Biochemist: The target is nucleoid-associated protein HND54_04820, from Bacteroidota: MFGDMMGKLQEMKQKSEEVKNRLDTMSVEADAENGLIKVVCTGNRKITSITIDQSLMADGDKEQLEDLTVLAINRALDKAEKVAEAEMAGIAKGMLPGM

The starting nanobody, numbered sequentially like the target, is: DVQLQESGGGSVQAGGSLTLSCTASGLTSIFNVLGWYRQAPGKERELIATIMYNGFALYKDSVQGRFIITRDNTGDNTKSTVTLQMNRLKPEDTAVYYCNTYLLVSDDETWGQGTRVTVSS

Structural biologist: Every structure and outcome here is computed by prediction, not measured in an assay.

Biochemist: Should I expect F31S/T50Y/M52I to boost binding?

Structural biologist: No, a decline is predicted. In the starting design, our baseline, CDR1's F31 rests on target S16, V19, K20, L23 and M88, and CDR2's M52 on M12, M88 and I91. Serine probably cannot replace that ring, but the variant has no reliable pose to show it.

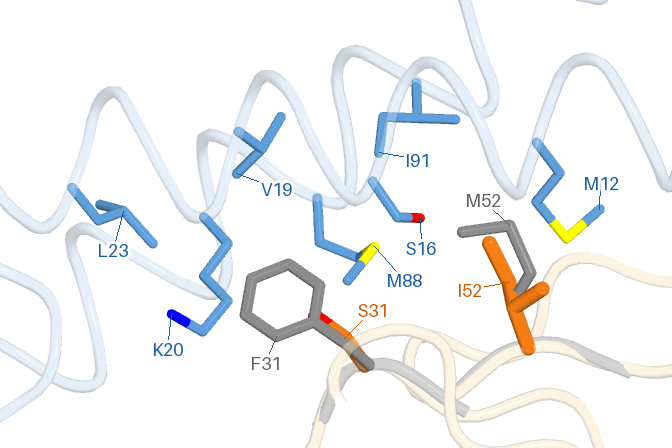
F31S and M52I overlaid on the earlier pose near target M12, V19 and M88, with old side chains gray, new ones orange and target residues blue. Here and below, any dashes link polar atoms that lie close in one sampled model; the description keeps to bonds found in a majority of the models.

Biochemist: Does F31Q/L58P weaken or strengthen the association?

Structural biologist: It is predicted to weaken it, again without a dependable pose. Glutamine may be too polar for F31's site, and proline could distort CDR2 where L58 meets target K8.

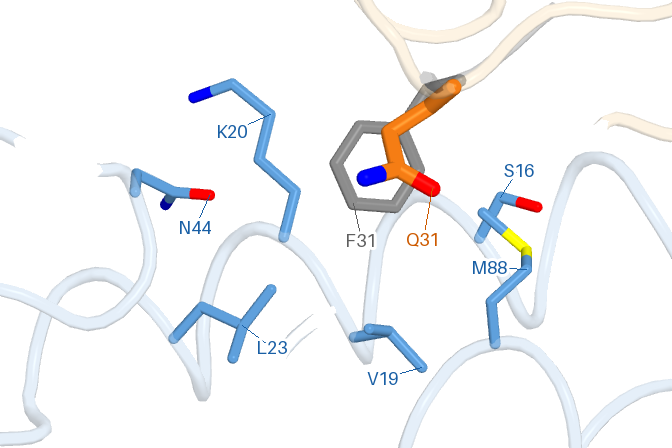
F31Q overlaid on the earlier pose near target V19, K20 and L23.

Biochemist: I need at least the baseline's binding. Does T28N/Y53R clear that bar?

Structural biologist: Yes, it is predicted to surpass it and becomes the baseline. Y53 had no stable partner, whereas R53 in CDR2 forms salt bridges with target E81 and E85. Position 28 makes no lasting contact either way, so charge pairing is the likelier cause.

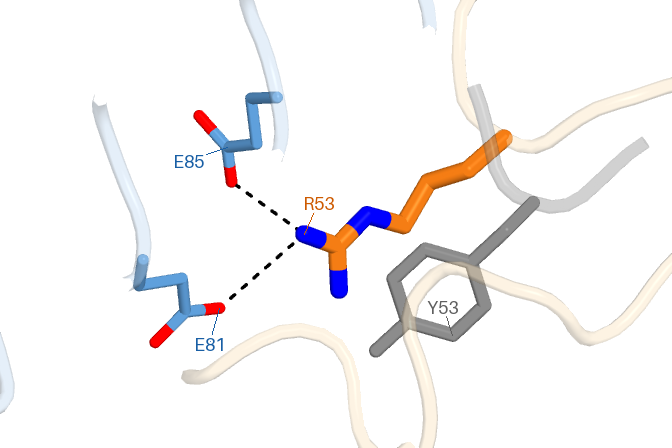
Y53R beside target E81 and E85.

Biochemist: What is the expected outcome of I30V/Y102L?

Structural biologist: Binding likely improves, and both swaps carry forward. In CDR1, V30 keeps isoleucine's contacts with target A84 and M88 and adds E85, which also gains a hydrogen bond from binder N77. CDR3's L102 meets target L9 as tyrosine did. Smaller side chains may let the binder settle more snugly.

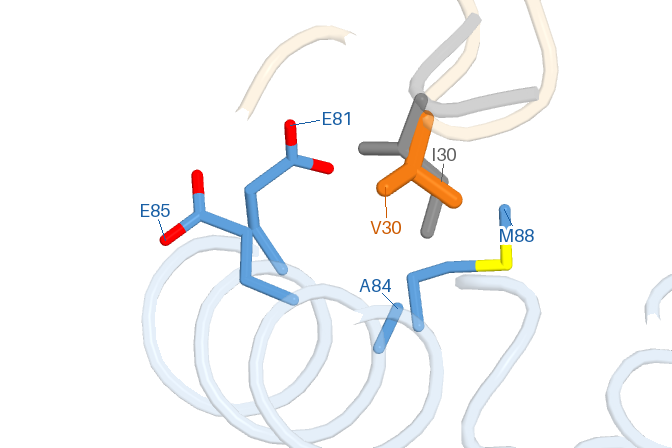
I30V beside target A84, E85 and M88.

Biochemist: With F31I/N54Q/F56Y as the only difference, would binding stay the same?

Structural biologist: No, it is predicted to fall sharply. In CDR2, Q54 packs against target M88 and A89, and Y56 adds a hydrogen bond to M95's backbone. But I31 loses the ring's contacts, and binder V30 and M52 leave M88, losses that apparently outweigh the gains.

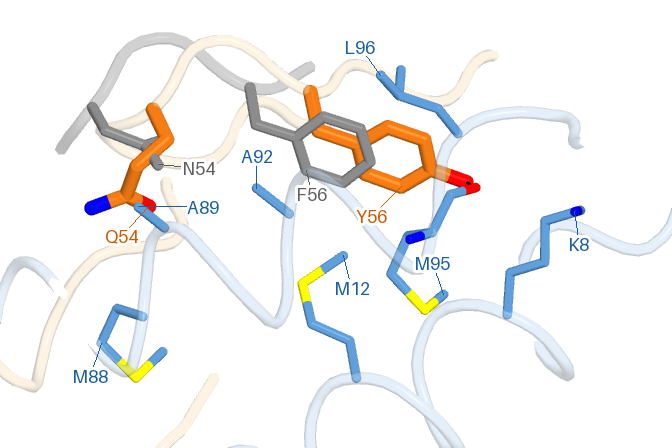
F56Y and N54Q near target M88, A89, A92 and M95.

Biochemist: Does the binder attach better after L58I/D107F?

Structural biologist: No, far less well in the prediction. I58 keeps leucine's partners, target M5, K8 and M12. In CDR3, F107 merely leans on target K13, where aspartate formed a salt bridge, and binder R53 loses E81. Lost charge pairing is a plausible cause.

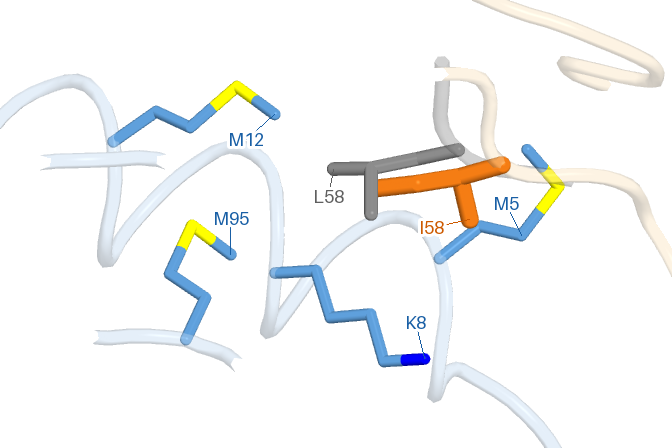
L58I beside target M5, K8 and M12.

Biochemist: Should I expect a boost from R53Y/D107N?

Structural biologist: No, expect a steep decline. Y53 only grazes target E85, and N107 hydrogen-bonds to K13. Both positions give up their salt bridges, and neutral contacts seem a poor substitute.

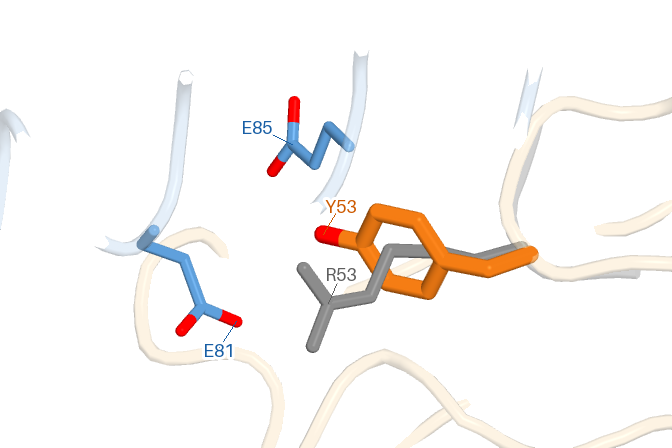
R53Y near target E81 and E85.

Biochemist: Does F56G/L104Q strengthen or weaken the association?

Structural biologist: It is predicted to weaken it greatly, leaving no trustworthy pose. F56 covered target M12, A92 and M95, while CDR3's L104 lay against M12, K13 and S16. Glycine and glutamine presumably strip away nonpolar cover around M12.

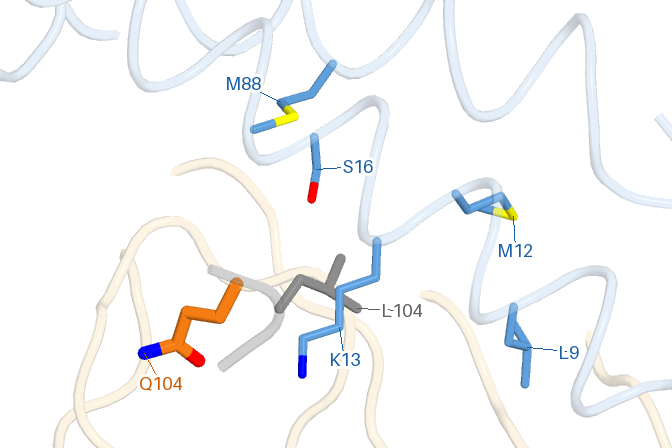
L104Q near target M12, K13 and S16.

Biochemist: Does N32Y/N54V/E109Q at least match the baseline?

Structural biologist: Yes, it is predicted to beat it, so it is the new baseline. N54 only brushed the target, whereas V54 packs against E85, M88 and A89. Valine plausibly suits this largely nonpolar stretch of helix, though the swaps are not separated. Positions 32 and 109 make no stable contact before or after.

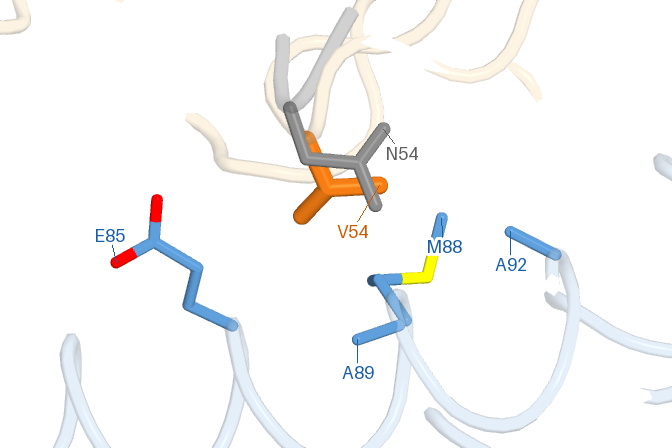
N54V beside target E85, M88 and A89.

Biochemist: What outcome is expected for N28T/R53Y/V54N?

Structural biologist: Binding is likely much impaired. T28 keeps N28's backbone hydrogen bond to target R45. Y53 trades the salt bridges for a hydrogen bond and packing with E85, and N54 only skims A89 and A92. This supports pairing charge at 53 with nonpolar packing at 54.

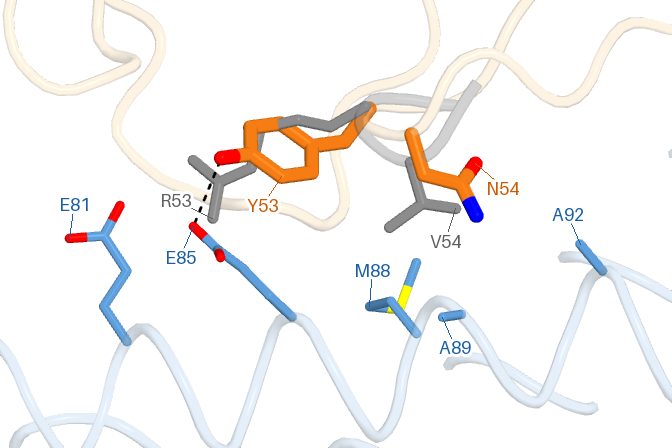
R53Y and V54N near target E81, E85, M88 and A89.

Biochemist: Would M52I/V105S alone leave binding unchanged?

Structural biologist: No, a large drop is predicted. I52 keeps target M12 but loses M88, perhaps lacking methionine's reach. In CDR3, S105 retains target K20 but loses S16.

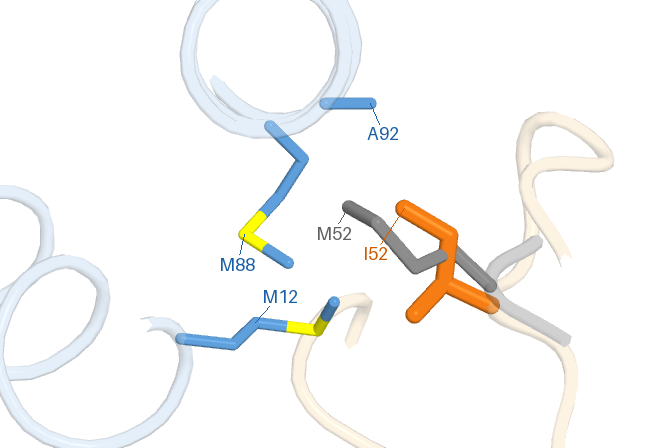
M52I near target M12 and M88.

Biochemist: Is attachment better after V30T/L58I?

Structural biologist: No, it is predicted to be worse. I58 keeps target K8 and M12 and adds M5, but T30 only brushes A84, E85 and M88, where valine packed. Threonine has valine's shape, so its hydroxyl may be the problem, although isoleucine at 58 could contribute.

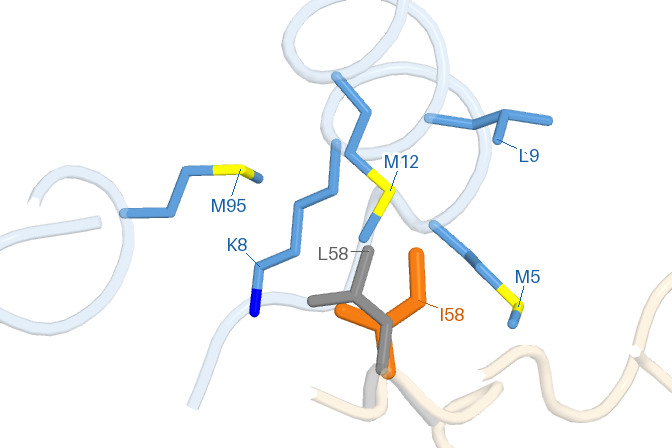
L58I among target M5, K8 and M12.

Biochemist: Should F31W/T50Y boost binding?

Structural biologist: No, a severe decline is likely. Y50 extends threonine's contact with target M5 to L9 and M12. However, W31 loses K20 and L23, and neighboring V30 loses A84 and E85. The larger ring may unseat CDR1.

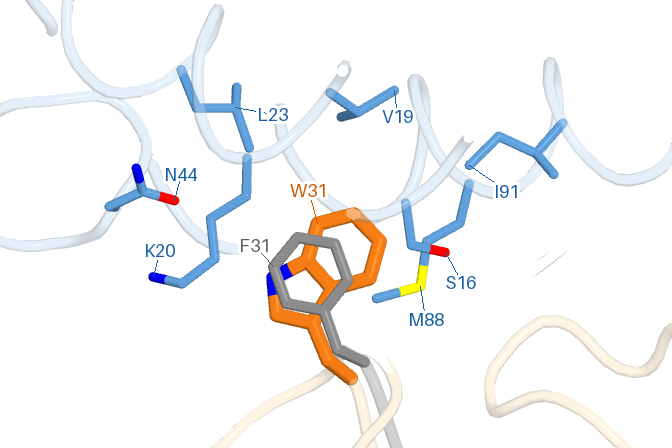
F31W near target S16, V19, K20 and L23.

Biochemist: Does M52Y/D107E weaken or strengthen the association?

Structural biologist: It weakens it greatly in the prediction. Y52 still meets target M12 and M88, but binder V54 loses M88 and L58 loses M12, suggesting crowding. E107 touches target K13 without the salt bridge, so length may matter as well as charge.

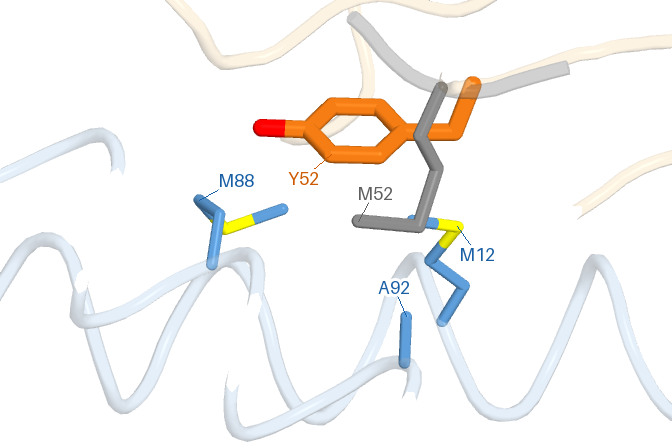
M52Y beside target M12 and M88.

Biochemist: Is V33I/L103D at least as good as the baseline?

Structural biologist: Yes, it is predicted to roughly match it, and the baseline stays. CDR1's I33 packs against target M12, which valine only grazed, but binder F56 loses M12, perhaps canceling the gain. Position 103 has no steady partner either way, which may be why it accepts a charge.

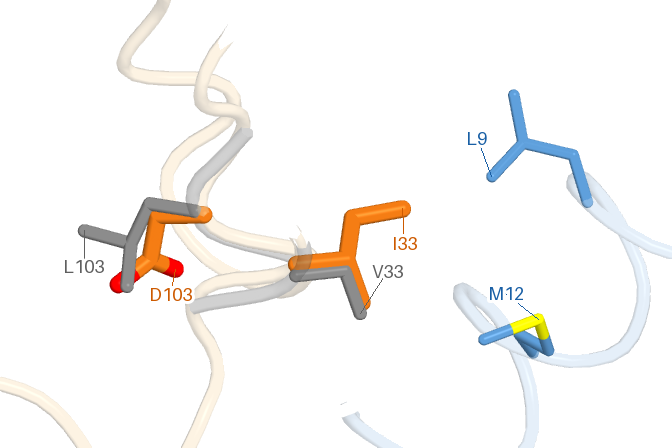
V33I and L103D, with target L9 and M12.

Biochemist: What is the expected result of F56W/L104E?

Structural biologist: Binding is likely far weaker. W56 keeps target A92 and L96 but loses M12 and M95. E104 loses leucine's hold on M12, K13 and S16, and binder V105 lifts off too. Even near a lysine, this spot seems to need nonpolar packing.

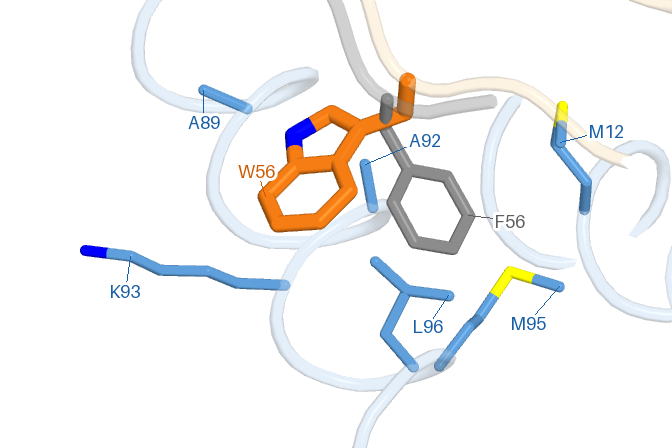
F56W near target M12, A92, M95 and L96.

Biochemist: Which design is best overall?

Structural biologist: The round nine design, carrying T28N/I30V/N32Y/Y53R/N54V/Y102L/E109Q, has a confidently modelled interface and is predicted to bind far better than the start: DVQLQESGGGSVQAGGSLTLSCTASGLNSVFYVLGWYRQAPGKERELIATIMRVGFALYKDSVQGRFIITRDNTGDNTKSTVTLQMNRLKPEDTAVYYCNTLLLVSDDQTWGQGTRVTVSS

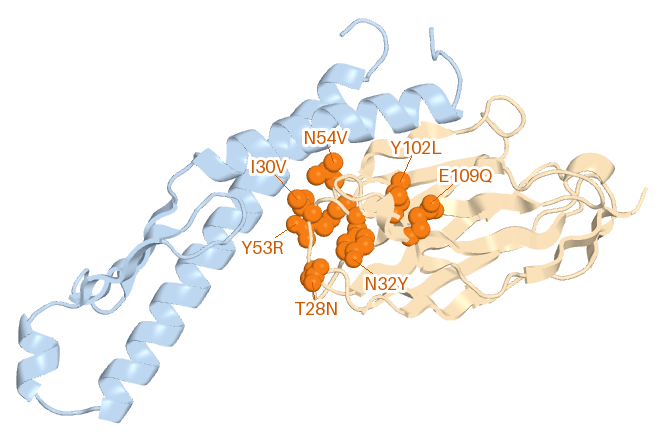
The final complex, with the target pale blue, the binder pale orange and side chains that differ from the start as orange spheres.

Biochemist: What does this target want from a binder?

Structural biologist: The predictions favor closely fitted nonpolar side chains on its helices. On the binder, that means phenylalanine at 31 against target V19, K20 and L23, methionine at 52 spanning M12 and M88, and phenylalanine at 56 with leucines at 58 and 104 around M12. Valines suit 30 and 54 near target M88 and 105 near K20, and leucine suits 102 against L9. For charge, they favor arginine at 53 facing target E81 and E85, and aspartate at 107 facing K13.

Because swaps came in groups, individual effects remain inferences. Still, the predictions argue against breaking those salt bridges, putting polar side chains at 30, 31, 104 or 105, or placing bulkier rings at 31, 52 or 56.